Designing a nanobody against bacterial PurS

The target is the phosphoribosylformylglycinamidine synthase subunit PurS: MQFACEIIISPRSDILDPEGDAIGRSLARLNFSGASEVRVGKYMTLQVEADSAEQARERVGEMCKALLVNPITEDYEVSVNQL

The starting nanobody (VHH) is: QVQLVESGGGLVQAGDSLRLSCAASGRTSSIRGMAWFRQAPGKEREFVAAISWHGLFPYYADSVRGRFTISKDNAKNTVNLRMNSLKSEDTAIYYCAAALRGLGDEYYKPDLYDYWGQGTQVTVSS

Structure prediction before any mutation:
Amino acid sequence: MQFACEIIISPRSDILDPEGDAIGRSLARLNFSGASEVRVGKYMTLQVEADSAEQARERVGEMCKALLVNPITEDYEVSVNQL
Amino acid sequence: QVQLVESGGGLVQAGDSLRLSCAASGRTSSIRGMAWFRQAPGKEREFVAAISWHGLFPYYADSVRGRFTISKDNAKNTVNLRMNSLKSEDTAIYYCAAALRGLGDEYYKPDLYDYWGQGTQVTVSS
Repeated sequence: MQFACEIIISPRSDILDPEGDAIGRSLARLNFSGASEVRVGKYMTLQVEADSAEQARERVGEMCKALLVNPITEDYEVSVNQL
Repeated sequence: QVQLVESGGGLVQAGDSLRLSCAASGRTSSIRGMAWFRQAPGKEREFVAAISWHGLFPYYADSVRGRFTISKDNAKNTVNLRMNSLKSEDTAIYYCAAALRGLGDEYYKPDLYDYWGQGTQVTVSS
């Protein structure tokens, strides 16, 4: 069976986000006051072949831990849906 | 520090609905996900439902999928569990839990959660 997978990856709350910080400074220079705590993450999609949604989620979790997500600096969440 | 307070438990009949609420206070900006677990007498604590800090990905145990709905009210720092079509098997103490890390793919594991409420009793009579 084929499963459509979505992955949301975000910087950990206790880790610096240099891209978010740079965007925040640029917003201030452009006179967009009142913005703070800009955080930039990644949204990934992929398809996996698996026997169940549970197996698909488990396989994507393994991919996240092995490659897609830096466990030192990032958090992630996974959603799977059968195609 | 984060403090969690559950409410909404009670005695109901099979087929009824209940709504549980969990209010978070303290350093709530550090919370990355919240969940409900339950424990029946003589059994281990089991996962019921979880929701991420952005509220987009809810998760459910198979035993409650389609009957229970987890939701987050950001304005009130609360997480709600609407329990429909209750069964006697749903009788348990329900605990609210909060995680300081993203839920990943292991949202069902109690060890992921850093803070726990005191629990609220739900009793479903037949």

Residues are numbered sequentially along each chain, without an antibody scheme. The site spans the target's strand from Glu74 to Ser79, the neighboring strand carrying Ile8, the loops around Arg12 and Pro71, and a helix presenting Arg57, Gly61 and Lys65. The nanobody's CDR2 lies over the strands, while CDR3 runs along Asp75 and Tyr76 of the target and reaches the helix. All structures here are computed, and every verdict on binding comes from a prediction rather than a measurement. Substitutions always refer to the binder.

1. Ser52→Asn, Arg101→Trp and Asp105→Tyr together rank lower than the starting design. Originally, Ser52 hydrogen-bonds to the target's Glu77, while Arg101 and Asp105 form salt bridges with its Asp75 and Lys65. The variant has no reliable pose. Losing both charge pairs is a plausible cause, and the starting design stays.

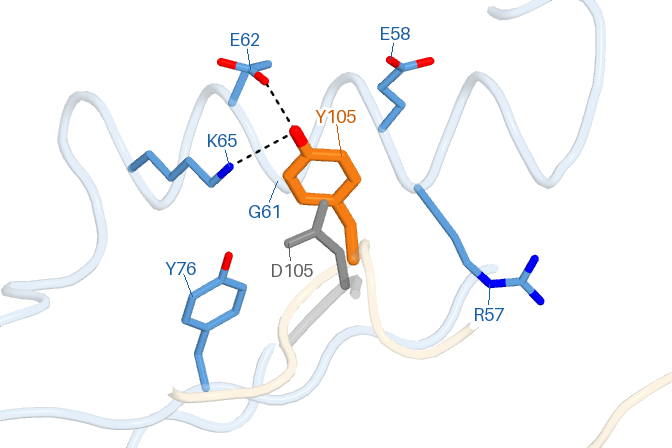
Asp105→Tyr near the target's Gly61, Lys65 and Tyr76, with the old side chain gray, the new one orange and target residues blue. These views use one predicted model apiece and draw its polar contacts as dashes; the text counts only contacts that most of the models share.

2. Leu103→Phe alone is predicted to bind more weakly and is set aside. The CDR3 leucine only grazes the target's Tyr76 and Glu77. With no dependable placement for the variant, the contacts leave the decline unexplained.

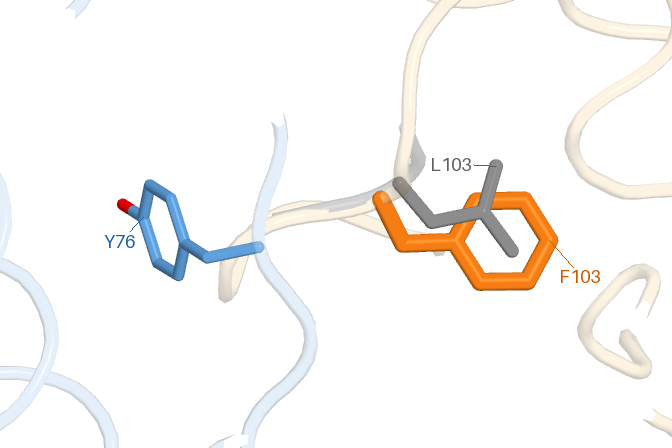
Leu103→Phe beside the target's Tyr76.

3. Ser30→Glu, Gly102→Phe and Leu103→Phe are strongly favored by the calculation, and all three carry forward. Phe102 keeps the glycine's backbone hydrogen bond to the target's Asp75, adds a backbone-to-backbone bond with Tyr76 and packs against Glu77. Phe103 now rests on the target's Tyr76, and Glu30 in CDR1 brushes Ser13, where the serine had no steady contact. The binder's Tyr59 and Asp105 also gain packing. Better pairing of CDR3 with the target strand may explain the gain. Phe103 was unhelpful alone, so its partners evidently matter, though their shares cannot be separated.

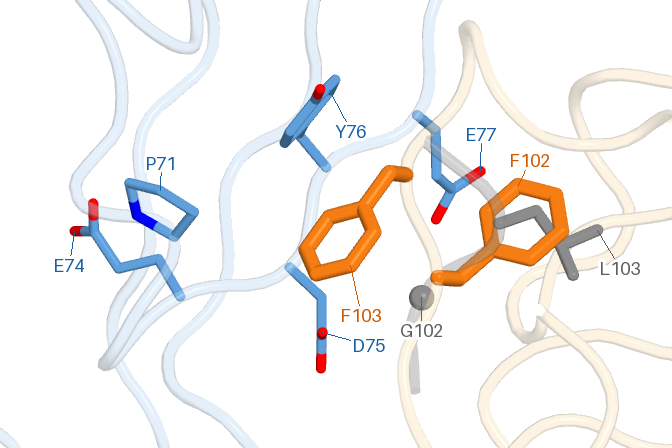
Gly102→Phe and Leu103→Phe along the target's Asp75, Tyr76 and Glu77.

4. With Phe57→Asn, Tyr59→Trp and Asp105→Ile, the design ranks far lower than the best design so far. Phe57 had covered the target's Glu6, Ile8 and Glu77 through Ser79, Tyr59 had bonded to its Val78 backbone, and Asp105 had paired with its Lys65. No clear pose remains. Giving up both a broad ring and a salt bridge is a likely cost, and the set is discarded.

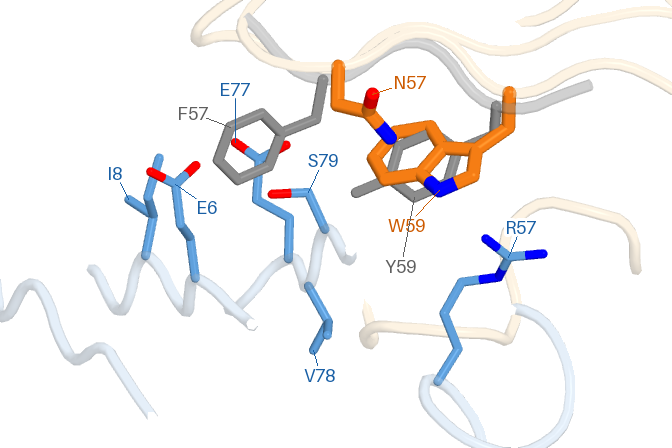
Phe57→Asn and Tyr59→Trp near the target's Ile8, Arg57 and Val78.

5. Phe57→Trp is predicted to bind more tightly, giving a new best design so far. This CDR2 tryptophan touches the same target residues as the phenylalanine: Glu6, Ile8, Glu77, Val78 and Ser79. Its larger ring presumably covers that patch across the two strands more completely.

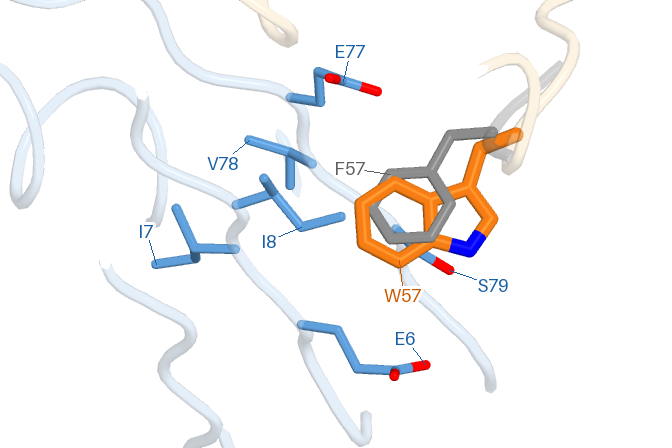
Phe57→Trp over the target's Glu6, Ile8 and Glu77 through Ser79.

6. The calculation strongly disfavors Tyr59→Ile, Arg101→Met and Gly104→Val, and none is kept. Arg101 had bonded to the target's Asp75 and to the backbone of Pro71 and Glu74, which methionine's side chain cannot do. Gly104 had made backbone bonds to the target's Arg57 and Tyr76, and isoleucine lacks Tyr59's hydroxyl. The variant cannot be placed with confidence, so the blame is hard to assign.

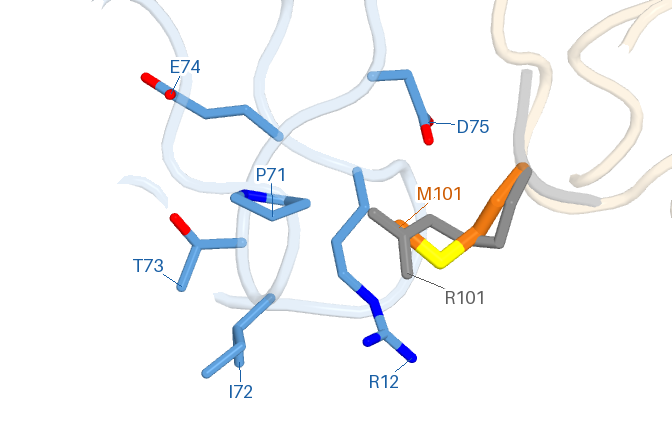
Arg101→Met, laid onto the earlier design's pose, near the target's Pro71, Glu74 and Asp75.

7. Glu30→Ala, Tyr59→Trp and Phe102→Tyr are predicted to bind much worse and are dropped. Glu30 had little contact to lose, but the other two substitutions enlarge rings that already pack against the target's Arg57 and Glu77, respectively. Crowding is possible, though there is no trustworthy pose to show it.

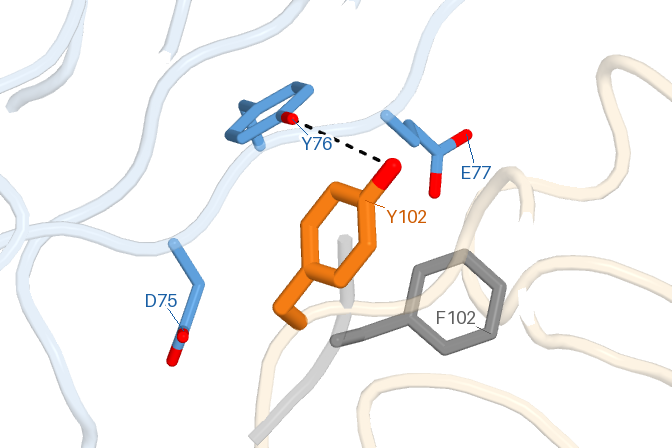
Phe102→Tyr beside the target's Asp75, Tyr76 and Glu77.

8. Combining Trp57→Lys, Arg101→Ala and Gly104→Tyr ranks far lower, leaving the best design so far unchanged. The set removes the ring over the target's Ile8 and the charge paired with its Asp75, and adds bulk beside its Tyr76. Any of these could account for the lack of a settled pose.

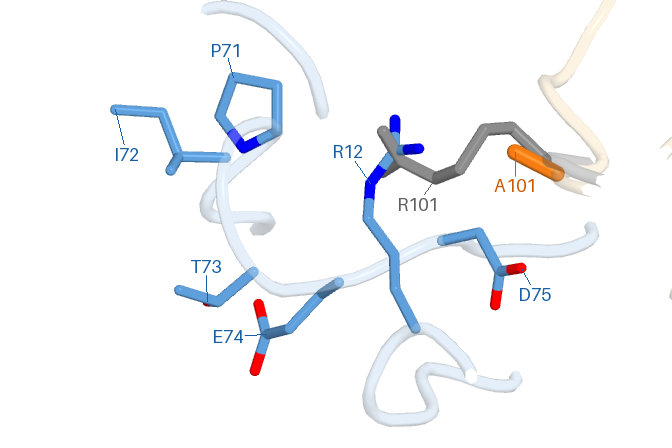
Arg101→Ala near the target's Arg12, Pro71 and Asp75.

9. Arg101→Lys on its own is predicted to be very harmful and is not retained. Lysine keeps the charge yet only skims the target's Asp75, losing the salt bridge and the backbone bonds to Pro71 and Glu74. Elsewhere the contacts rearrange, with the binder's Arg32 releasing the target's Pro11 and its His54 trading a bond to Glu77 for one to Ser10. The site seems to need arginine's flat guanidinium group, which donates several hydrogen bonds at once, even with the target's positive Arg12 nearby.

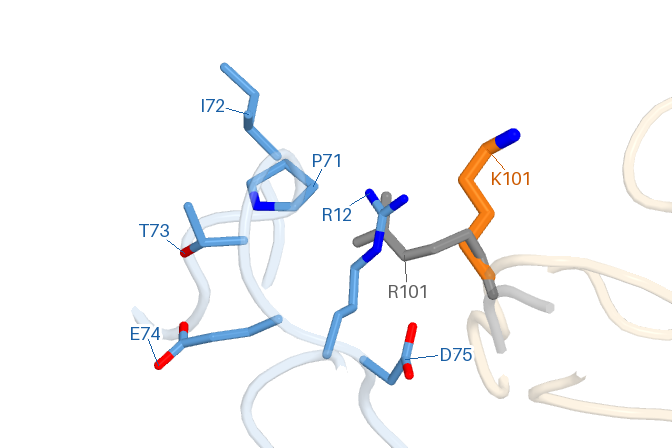
Arg101→Lys among the target's Arg12, Pro71, Glu74 and Asp75.

10. Tyr59→Trp, Arg101→Ile and Phe103→Leu are heavily disfavored by the calculation and go no further. No convincing pose emerges. Isoleucine cannot supply arginine's polar bonds to the target's Asp75 and its surroundings, which may be explanation enough, although the rings packed on the target's Arg57 and Tyr76 change too.

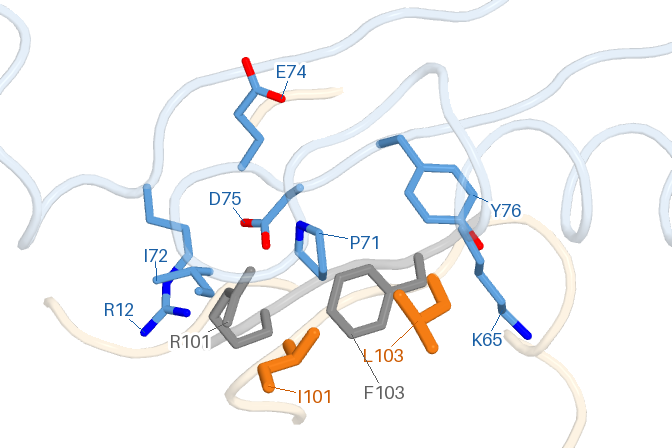
Arg101→Ile and Phe103→Leu near the target's Pro71, Asp75 and Tyr76.

11. After Tyr59→Gly, Arg101→Lys and Glu106→Gln, predicted binding is much weaker, and the variant is dropped. Lysine at 101 was already costly alone. Here the binder also gives up Tyr59's packing on the target's Arg57 and Glu106's salt bridge with Lys65, and its placement becomes uncertain.

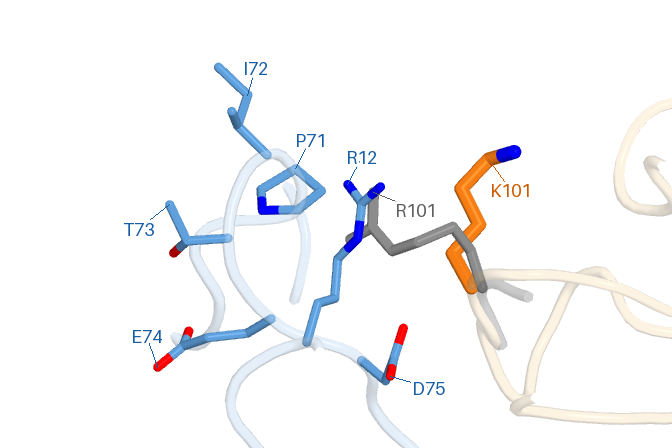
Arg101→Lys facing the target's Pro71, Glu74 and Asp75.

12. Glu30→Arg, Trp57→Phe and Phe103→Leu rank well below the best design so far, which stands. The set reverses a charge near the target's Ser13 and shrinks the side chains on its Ile8 and Tyr76. Reduced packing may contribute, but the model offers no firm pose.

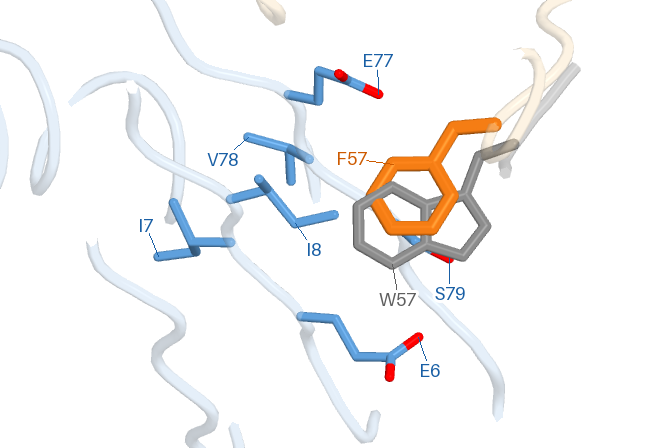
Trp57→Phe over the target's Glu6, Ile8 and Ser79.

13. His54→Asn, Trp57→Leu and Tyr107→Ser are predicted to bind far worse and are not adopted. Asn54 keeps the hydrogen bond to the target's Glu77 but loses the histidine's packing. Leu57 reaches only Glu77 and Ser79, leaving the target's Glu6, Ile8 and Val78, and Ser107 loses the tyrosine's contact with its Arg57. All three side chains are smaller, so thinner coverage is the natural reading.

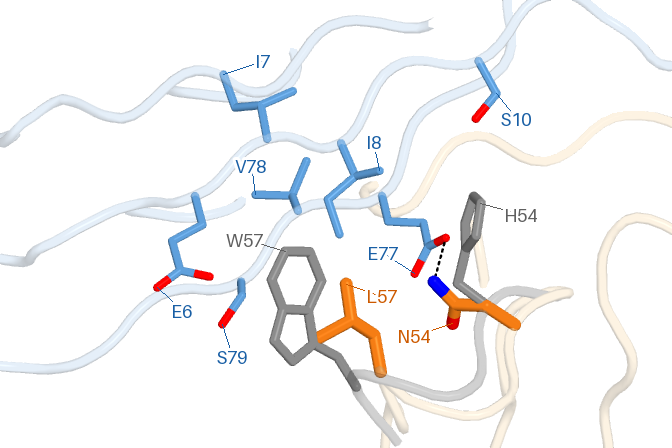
Trp57→Leu and His54→Asn near the target's Ile8, Glu77 and Ser79.

14. For Glu30→Ala, Tyr59→His and Gly104→Tyr, the ranking falls sharply, and the set is left behind. Ala30 makes a backbone bond to the target's Ser13. Tyr104 packs on the target's Arg57, Tyr76 and Val78 and keeps the Tyr76 backbone bond, but loses the one to Arg57. His59 moves to the target's Glu77, while the binder's Ser52 and His54 lose their hydrogen bonds to it. The new contacts apparently fail to repay those they displace.

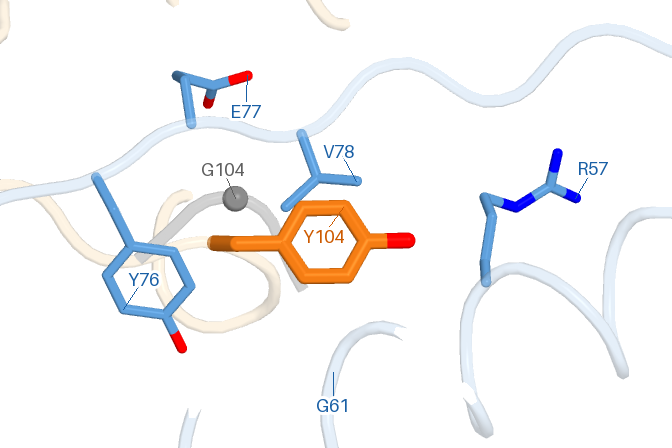
Gly104→Tyr among the target's Arg57, Tyr76 and Val78.

15. The single substitution Gly104→His is strongly disfavored by the calculation, so glycine stays. Its backbone bonds to the target's Arg57 and Tyr76 place it between helix and strand, and the histidine variant has no reliable pose. A side chain here probably disturbs that close approach, consistent with the valine and tyrosine variants.

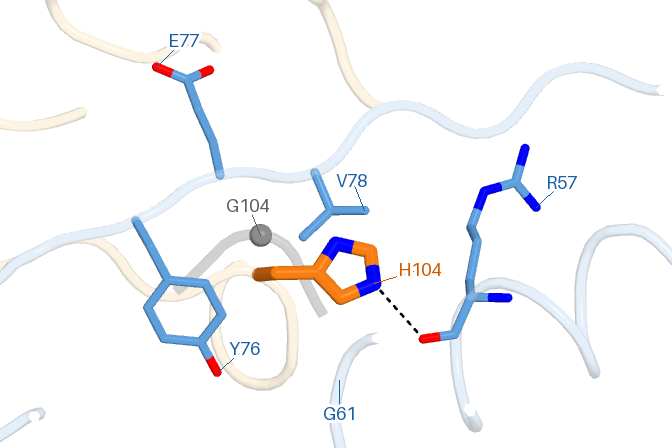
Gly104→His between the target's Arg57 and Tyr76.

16. Leu56→Arg, Tyr59→Leu and Asp114→Asn are together predicted to bind better and become part of the best design so far. Arg56 loses the leucine's faint contact with the target's Ile8. Leu59 only grazes the target's Arg57 and drops the bond to Val78, and position 114 has no steady contact before or after. The binder's Arg32 gains a hydrogen bond to the target's Ser10, but the contacts do not really explain the improvement. Tyr59, at least, is dispensable in this setting.

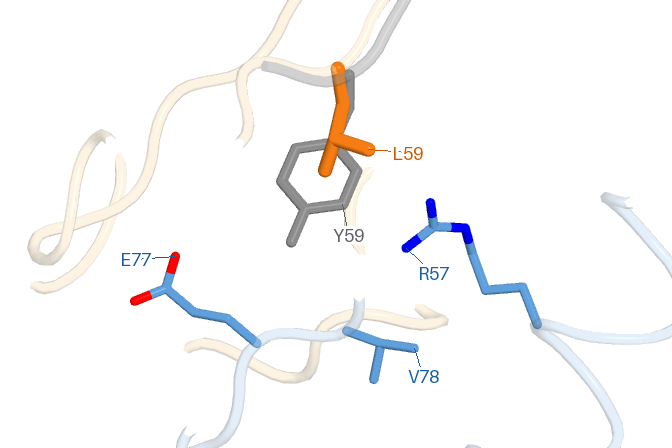
Tyr59→Leu near the target's Arg57, Glu77 and Val78.

17. Trp57→Phe is predicted to bind more weakly, so tryptophan remains. The smaller ring keeps the target's Ile8 and Glu77 through Ser79 but misses Glu6. The binder's Arg32 also loses its bond to Ser10, and Phe102 its packing on Glu77. This mirrors round 5 and supports a preference for the larger ring.

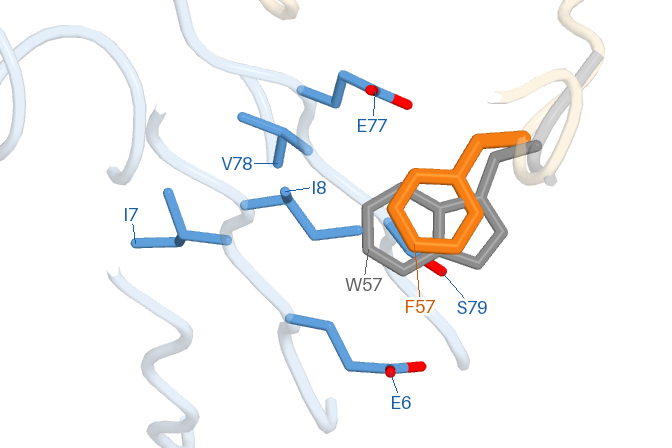
Trp57→Phe across the target's Glu6, Ile8 and Glu77 through Ser79.

18. Arg101→Leu, Phe102→Ile and Gly104→Val rank far lower and are discarded. These residues had hydrogen-bonded to the target's Pro71, Glu74, Asp75, Tyr76 and Arg57, and the variant has no credible pose. Loss of the arginine and the glycine probably matters, since each was costly to replace alone.

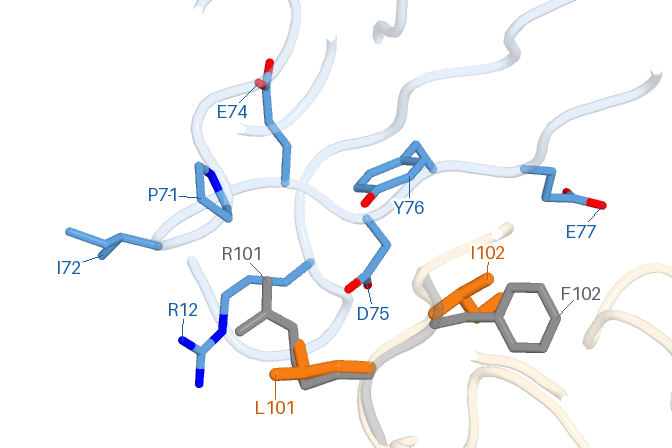
Arg101→Leu and Phe102→Ile, laid onto the earlier design's pose, along the target's Glu74 through Glu77.

The best design overall comes from round 16 and carries Glu30, Arg56, Trp57, Leu59, Phe102, Phe103 and Asn114. It ranks far higher than the start, with a moderately confident predicted interface.

Its sequence is: QVQLVESGGGLVQAGDSLRLSCAASGRTSEIRGMAWFRQAPGKEREFVAAISWHGRWPLYADSVRGRFTISKDNAKNTVNLRMNSLKSEDTAIYYCAAALRFFGDEYYKPDLYNYWGQGTQVTVSS

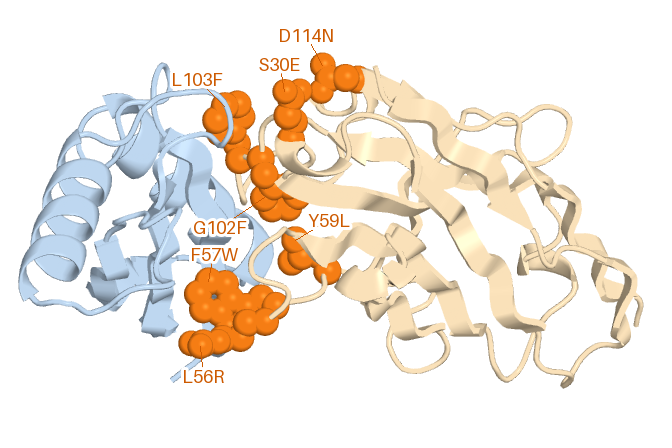
The final complex, with the target pale blue, the binder pale orange and side chains that differ from the start as orange spheres.

The predictions favor a binder whose CDR3 backbone pairs with the target's strand at Asp75 and Tyr76. The best-supported choices are arginine at 101 for the target's Asp75 and nearby backbone, glycine at 104 between strand and helix, and tryptophan at 57 over the patch around the target's Ile8. Phenylalanines at 102 and 103 are favored as part of a set with Glu30.

Other binder contacts persist but were never tested alone: acidic residues at 105 and 106 pair with the target's Lys65, Tyr107 packs on its Arg57, Ser52 and His54 meet its Glu77, and Arg32 holds its Ser10 through Ser13. The calculations argue against replacing Arg101, even with lysine, adding bulk at 104, or shrinking the ring at 57.